The target is the arsenical resistance operon transcriptional repressor ArsD, from Bacillota.

Target sequence: MENQTKTKIIVYGLKNDAPAQSGGCGCGPEGCGPQATMGEMYDEMVADLSGKMDNLEFEFIDVMENDLDDESEVVDLMKKEFPIPYVQINDKLRFYGGISSQAIYNDITKA

Starting nanobody, numbered sequentially along the chain: QVQLVESGGGLVQPGRSLRLSCAASGYTVSSHTNAWYRQAPGKQRELVASISSRGRTEYADSVKGRFTISRDNGKNTVYLQMNSLKPEDTAVYYCNVLYGLYWGQGTQVTVSS

Co-folded model of the target and the binder:
């Protein structure tokens, strides 16, 4: 019987804000579409990965609604001005600046 | 929503003092690291002072002994007391929270004869 090891995916961000890398709108009269918040991007990632994989755990941590340990890796990245959101996989920060289901899937599935 | 509003800037003579205020809303100032940065014309923005959630302070070498960061949790406000001001302290001063997650619009400090 195979061990059931869950992969833990934690996103640190601002639930109601879009990532800082949102492009300016240079479109025609209709403008650009609404920018997804980090919370919405997280929900979309959860839905997508849950359809492709088993044994995943997900958590979103809003950095303003939670105390952060001054010595944590998250605070260290903030001090270095790496843009949120941060994606942590199995307690290791793997991505920053966005939430990509494909990048996360590739990371989890590589040997 | 998180907002930070700076006030207290102005034109002062060298050797004088100013106190900057950063009124915060949308979060509790004692829950996160708050900081003051400054940017002089043609220079990169630099950290001036920070205060952590636990009350630990840090200062740029150029301001140690002259500037003091503090907070008043009852008013949800962060302060920068600037004593013995020098012309090289002339800059726009910004407050922020969580190492630049949110910034105020800035307040001008000019130290000149």

Every structure and binding effect here is computed rather than measured.

## Variant 1: His32

Problem: In the binder's CDR1 loop, His32 rests against the target's Met64 and hydrogen-bonds to its backbone. What is your best estimate: does changing histidine 32 to phenylalanine strengthen, weaken or preserve binding?

Solution: It weakens binding, by this prediction, and the starting design remains the running best. No reliable pose emerges. Phenylalanine cannot make the hydrogen bond, but its larger ring may also simply fit poorly here.

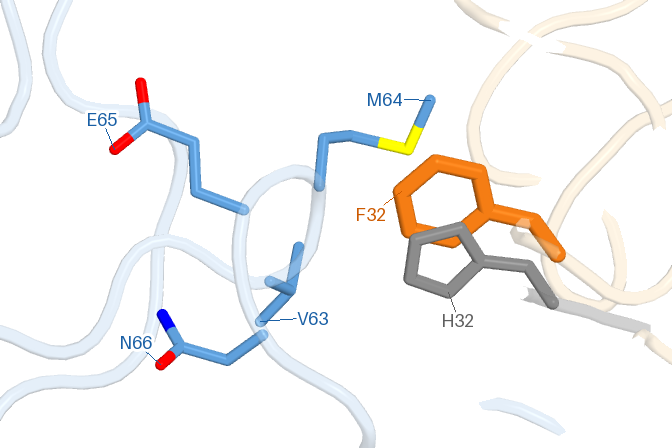
Histidine 32 to phenylalanine, with the old side chain in gray, the new in orange and the target's Val63, Met64, Glu65 and Asn66 in blue. These views use one predicted model apiece and draw its polar contacts as dashes; a bond that most other predictions lack is treated as absent in the text.

## Variant 2: Ser31 and Val97

Problem: The binder's Ser31 grazes the target's Asp67, while Val97 in CDR3 lies against the target's Met64. Does changing serine 31 to alanine and valine 97 to asparagine give a stronger or weaker predicted binder?

Solution: Far weaker, with no dependable pose. A polar amide beside a greasy methionine is a plausible cause, though the two changes cannot be separated.

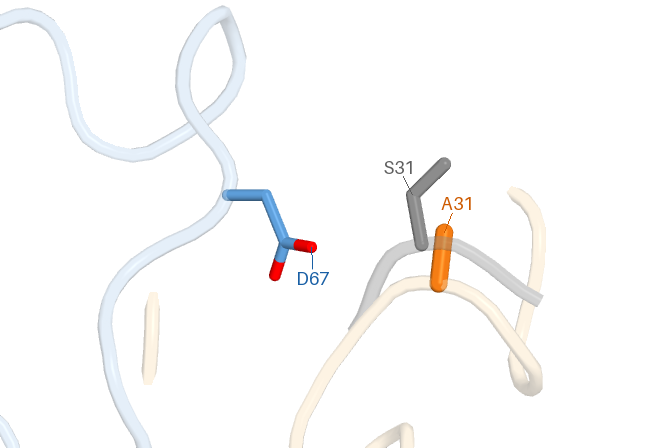
Serine 31 to alanine, beside the target's Asp67.

## Variant 3: Ser52 and Tyr99

Problem: Ser52 in CDR2 just reaches the target's Asp70, and Tyr99 in CDR3 sits against the target's helical Val75, Met78 and Lys79. Does changing serine 52 to isoleucine and tyrosine 99 to leucine do anything to predicted binding?

Solution: Yes, it weakens it greatly, and the binder's placement becomes uncertain. Leucine may be a poor substitute for a broad ring, isoleucine may suit an acidic neighbor badly, or both.

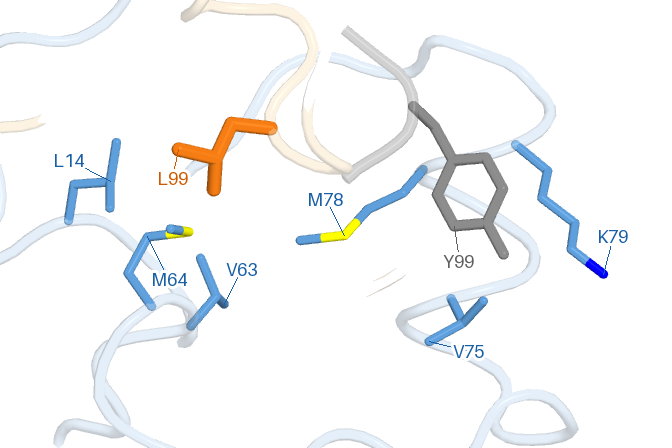
Tyrosine 99 to leucine, overlaid on the earlier design's pose near the target's Val75, Met78 and Lys79.

## Variant 4: Tyr99

Problem: The binder's Tyr99 still leans on those three helical target residues. Does changing tyrosine 99 to tryptophan compromise predicted binding?

Solution: No, it roughly matches the running best, which stays as it is. Trp99 keeps the target's Met78 and Lys79 but loses Val75. Either large aromatic ring seems able to cover this part of the helix.

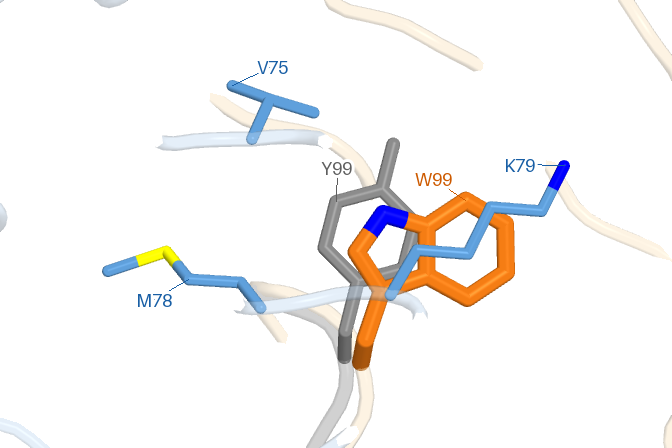
Tyrosine 99 to tryptophan, with the target's Val75, Met78 and Lys79.

## Variant 5: Leu98

Problem: Leu98 in CDR3 contacts the target's Val63, Met64 and Met78. True or false: changing leucine 98 to tyrosine is predicted to favor binding.

Solution: True, and this becomes the running best. Tyr98 keeps the target's Met64 and Met78 and trades Val63 for Leu68. The binder's Ser52 now settles against the target's Asp70, and both it and neighboring Ser53 hydrogen-bond to that residue. Meanwhile, the binder's Tyr99 loses the target's Val75, and its Leu101 loses the target's Leu14 and Met64. The longer side chain may shift the nanobody so that CDR2 engages the acidic loop.

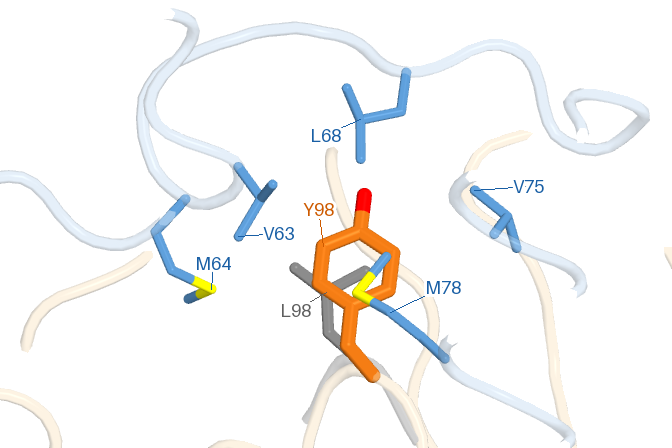
Leucine 98 to tyrosine, among the target's Val63, Met64, Leu68 and Met78.

## Variant 6: Thr33 and Leu101

Problem: The binder's Thr33 brushes the target's Asp70, and its Leu101 now meets the target's Met78 and Ile84. Would you estimate that changing threonine 33 to arginine and leucine 101 to valine strengthens, weakens or preserves binding?

Solution: It weakens binding sharply, by this estimate, and no trustworthy pose is found. Arginine looks attractive near an aspartate but may be too long for this spot. Its effect is not isolated from the valine's.

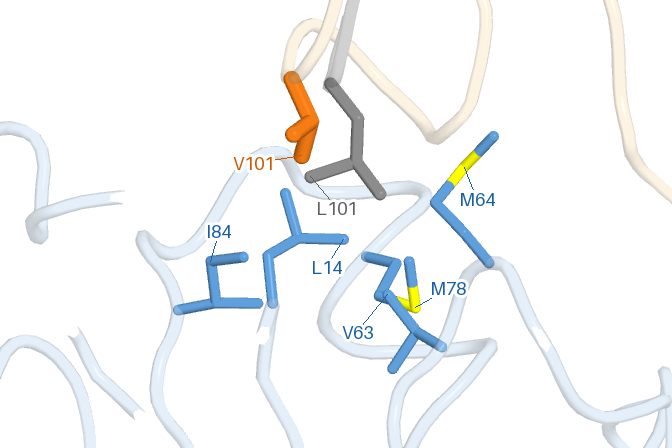
Leucine 101 to valine, near the target's Leu14, Met78 and Ile84.

## Variant 7: Thr33 and Leu101 again

Problem: The same binder pair starts out lightly touching the target's Asp70 and resting on its Met78 and Ile84. Does changing threonine 33 to phenylalanine and leucine 101 to phenylalanine make a stronger or weaker predicted binder?

Solution: Much weaker, again without a reliable pose. Crowding by one or both rings is a reasonable guess.

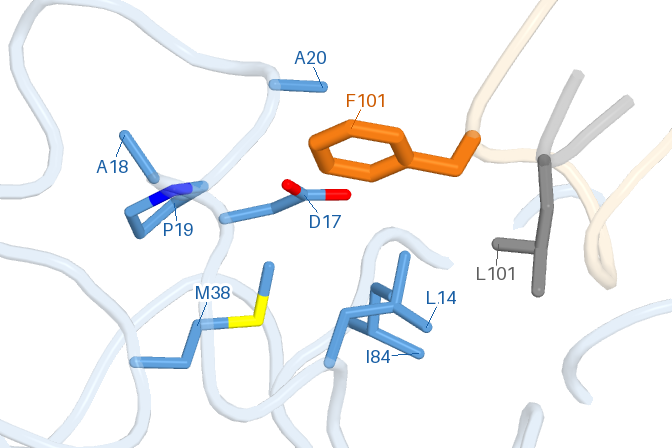
Leucine 101 to phenylalanine, near the target's Leu14, Asp17, Met38 and Ile84.

## Variant 8: Ser31

Problem: The binder's Ser31 makes only glancing contact with the target's Asp67. Does changing serine 31 to lysine affect predicted binding at all?

Solution: Yes, it strengthens it, and Lys31 joins Tyr98 in the running best. The lysine also only skims Asp67, so direct contacts do not explain the gain. Longer-range attraction to the target's acidic loop might.

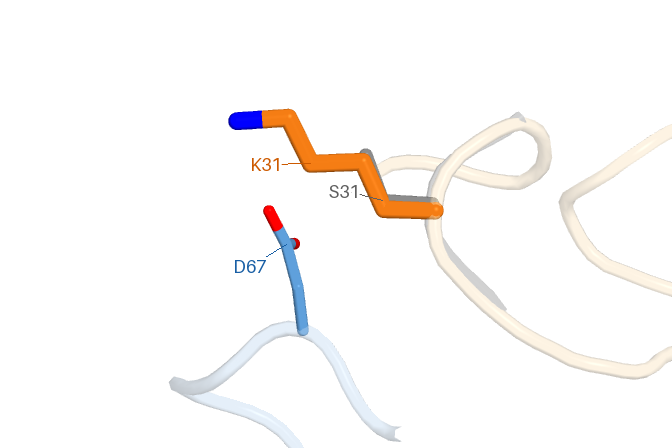
Serine 31 to lysine, beside the target's Asp67.

## Variant 9: Ser53 and Arg54

Problem: In CDR2, Ser53 hydrogen-bonds to the target's Asp70, while Arg54 forms a salt bridge with the target's Asp69 and a backbone hydrogen bond to Asp70. Does changing serine 53 to asparagine and arginine 54 to lysine compromise predicted binding?

Solution: No, it is an improvement, and both changes are carried forward. Asn53 hydrogen-bonds to the target's Asp67 and the backbone of its Leu68, while Lys54 lies against Asp70. The binder's Arg56 also gains a salt bridge with the target's Asp70 and contact with Glu71. Spreading polar contacts along the acidic loop probably helps, though this variant cannot divide the credit.

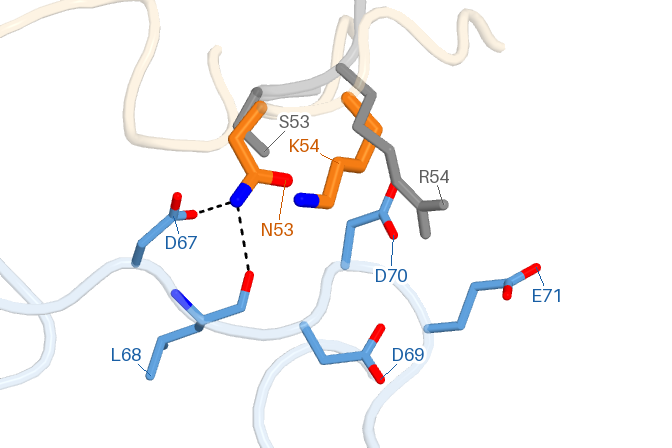
Serine 53 to asparagine and arginine 54 to lysine, along the target's Asp67 through Glu71.

## Variant 10: Asn53 and Tyr98

Problem: The binder's Asn53 bonds to the target's Asp67 and Leu68, and its Tyr98 touches the target's Met64, Leu68 and Met78. True or false: changing asparagine 53 to serine and tyrosine 98 to leucine is predicted to favor binding.

Solution: False; it is expected to disfavor binding heavily. Ser53 finds no lasting partner, and Leu98 returns to the target's Val63, Met64 and Met78. The binder's Tyr99 and Tyr102 regain the target's Val75 and Met64 respectively, but its Ser52 and Lys54 let go of Asp70. Those extra nonpolar contacts apparently cannot replace CDR2's hold.

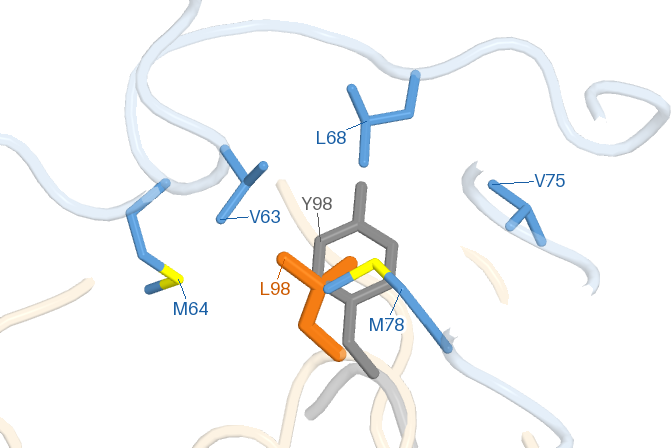
Tyrosine 98 to leucine, among the target's Val63, Met64, Leu68 and Met78.

## Variant 11: Thr33

Problem: In the running best, Thr33 lightly touches the target's Val75. What is your estimate: does changing threonine 33 to proline strengthen, weaken or preserve binding?

Solution: It weakens binding, by this prediction. Pro33 has no stable target contact, and the binder's Arg56 no longer rests on the target's Glu71. Proline restricts the backbone and removes an amide hydrogen, which may disturb the support for nearby loops.

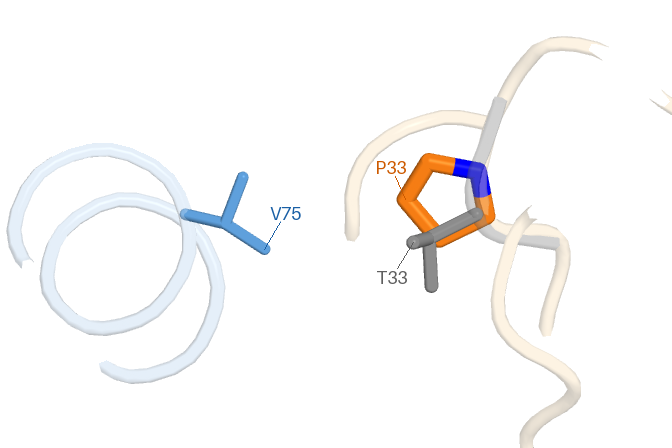
Threonine 33 to proline, near the target's Val75.

## Variant 12: Tyr99 and Leu101

Problem: The binder's Tyr99 lies on the target's Met78 and Lys79, and its Leu101 on the target's Ile84. Does changing tyrosine 99 to phenylalanine and leucine 101 to isoleucine give a stronger or weaker predicted binder?

Solution: Neither; it is about on par, and the changes are not kept. Phe99 holds the same partners, while Ile101 keeps Ile84 and adds the target's Leu14. The ring at position 99 seems to matter more than its hydroxyl.

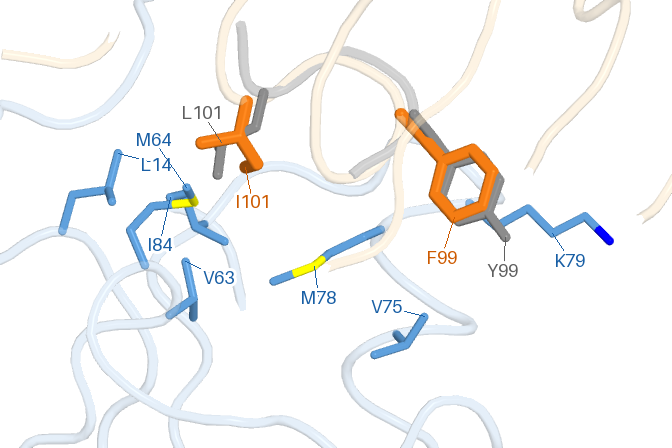
Tyrosine 99 to phenylalanine and leucine 101 to isoleucine, with the target's Leu14, Met78, Lys79 and Ile84.

## Variant 13: Lys54

Problem: The binder's Lys54 rests against the target's Asp70. Does changing lysine 54 to arginine do anything to predicted binding?

Solution: Not really, so lysine stays. Arg54 keeps that contact and adds a salt bridge with the target's Asp67, perhaps worth little because water competes for both charges. With the two residues about equal here, Asn53 is the likelier source of the gain in variant 9.

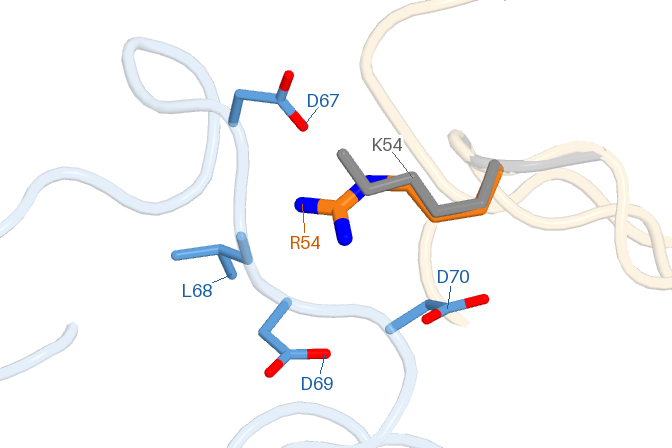
Lysine 54 to arginine, beside the target's Asp67, Leu68, Asp69 and Asp70.

## Variant 14: Tyr98

Problem: The binder's Tyr98 nestles among the target's Met64, Leu68 and Met78. Does changing tyrosine 98 to phenylalanine compromise predicted binding?

Solution: Yes, severely. Phe98 keeps all three partners and adds the target's Val63 and Val75, so the contacts do not explain the loss. The only chemical difference is the hydroxyl, which may help position the ring or suit the polar edge of this patch.

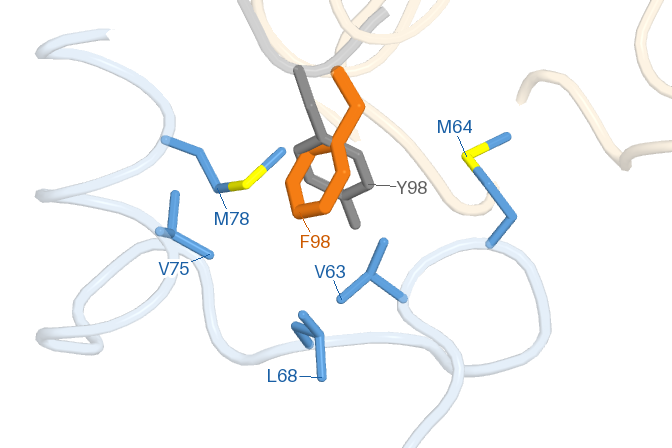
Tyrosine 98 to phenylalanine, among the target's Val63, Met64, Leu68, Val75 and Met78.

## Variant 15: Tyr102

Problem: Tyr102 in CDR3 leans on the target's Leu14 and hydrogen-bonds to its Asp17. True or false: changing tyrosine 102 to asparagine is predicted to favor binding.

Solution: False; predicted binding falls steeply. Asn102 makes no consistent contact with the target. Although asparagine can form hydrogen bonds, it is probably too short to reach Asp17, and it offers Leu14 no ring.

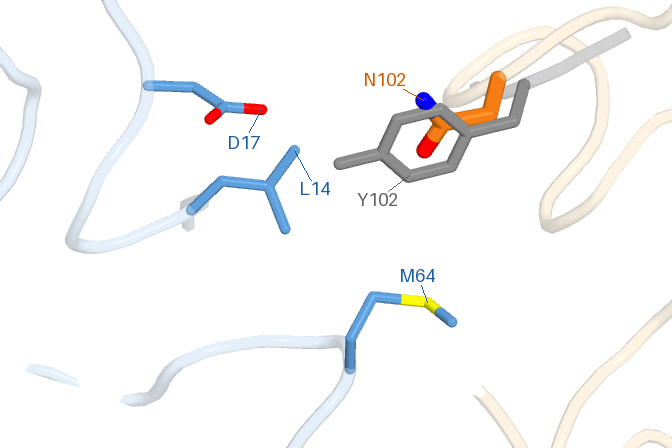
Tyrosine 102 to asparagine, with the target's Leu14, Asp17 and Met64.

## Variant 16: An acid at position 99

Problem: The binder's Tyr99 covers the target's Met78 and Lys79. Would you estimate that changing tyrosine 99 to glutamate strengthens, weakens or preserves binding?

Solution: It weakens binding greatly, by this estimate, leaving no convincing pose. Glutamate could in principle pair with Lys79, but it gives up the ring and brings negative charge to an already acidic target, both likely costs.

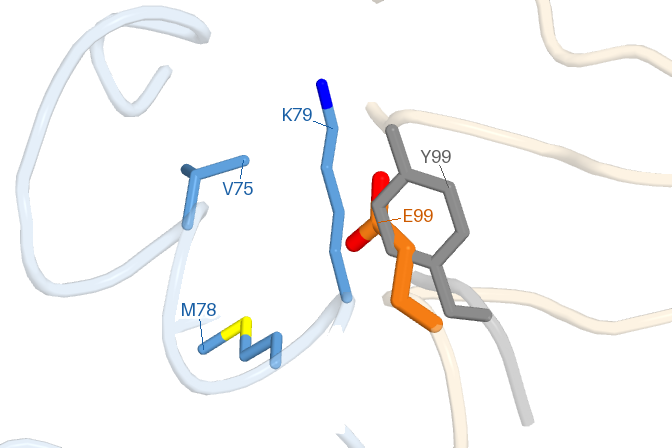
Tyrosine 99 to glutamate, by the target's Val75, Met78 and Lys79.

## Variant 17: Histidine at position 99

Problem: The binder's Tyr99 again starts against the target's Met78 and Lys79. Is the tyrosine 99 to histidine variant a stronger or weaker predicted binder than the running best?

Solution: Far weaker, and its pose is uncertain. Histidine is aromatic, but smaller and more polar than phenylalanine or tryptophan, which suggests that this site needs a broad, mostly nonpolar face.

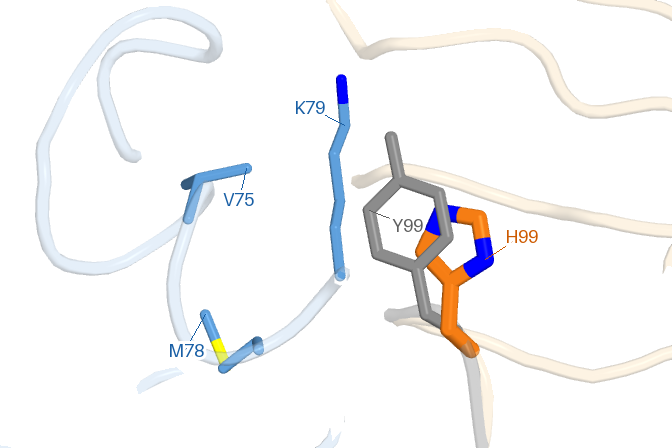
Tyrosine 99 to histidine, by the target's Val75, Met78 and Lys79.

## Variant 18: His32 and Leu101

Problem: The binder's His32 touches the target's Met64 and hydrogen-bonds to its backbone, while the binder's Leu101 meets the target's Ile84. Does changing histidine 32 to valine and leucine 101 to valine affect predicted binding at all?

Solution: Not really; the pair is about neutral and is not kept. Val32 still touches Met64 without the hydrogen bond, and Val101 trades Ile84 for the target's Leu14. The binder's Tyr98 swaps the target's Met64 for Val75, while its Tyr102 picks up Met64. Unless the changes offset each other, this points to bulk as the trouble in variant 1 and to the arginine in variant 6.

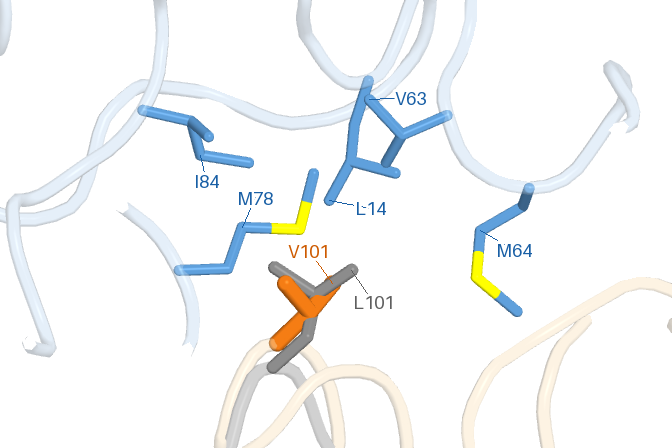
Leucine 101 to valine, with the target's Leu14, Met64, Met78 and Ile84.

## What ArsD wants from a binder

The best design overall is variant 9, predicted to bind far better than the start. It carries serine 31 to lysine, serine 53 to asparagine, arginine 54 to lysine and leucine 98 to tyrosine.

Final sequence: QVQLVESGGGLVQPGRSLRLSCAASGYTVSKHTNAWYRQAPGKQRELVASISNKGRTEYADSVKGRFTISRDNGKNTVYLQMNSLKPEDTAVYYCNVYYGLYWGQGTQVTVSS

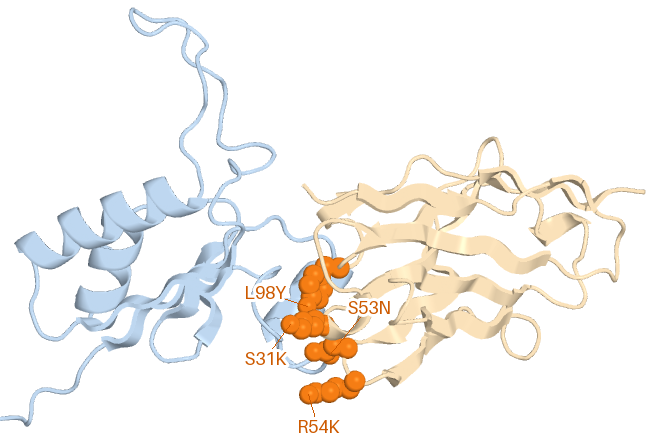
The final complex, with the target in pale blue, the binder in pale orange and side chains that differ from the start as orange spheres.

The predictions favor a binder that covers the target's Met64, Leu68 and Met78 with aromatic and nonpolar side chains. The binder's Tyr27, His32 and Val97 gather around Met64, and its position 98 spans all three, doing best as tyrosine among the residues tried. Position 99 needs a large aromatic ring against the target's Met78 and Lys79. Tyrosine at 102 serves both the target's Leu14 and Asp17, while position 101 appears to accept leucine, isoleucine or valine.

Along the target's acidic loop, from Asp67 to Glu71, the predictions favor hydrogen-bond donors and positive charge: the binder's Ser52, Asn53, lysine or arginine at 54, and Arg56, with Lys31 nearby. The binder's Glu58 adds a salt bridge to the target's Lys79.

They disfavor phenylalanine at binder positions 32 and 98, proline and probably bulky residues at 33, histidine or glutamate at 99, and asparagine at 102. Asparagine at 97 and leucine at 99 are also suspect, though each appears only alongside another change.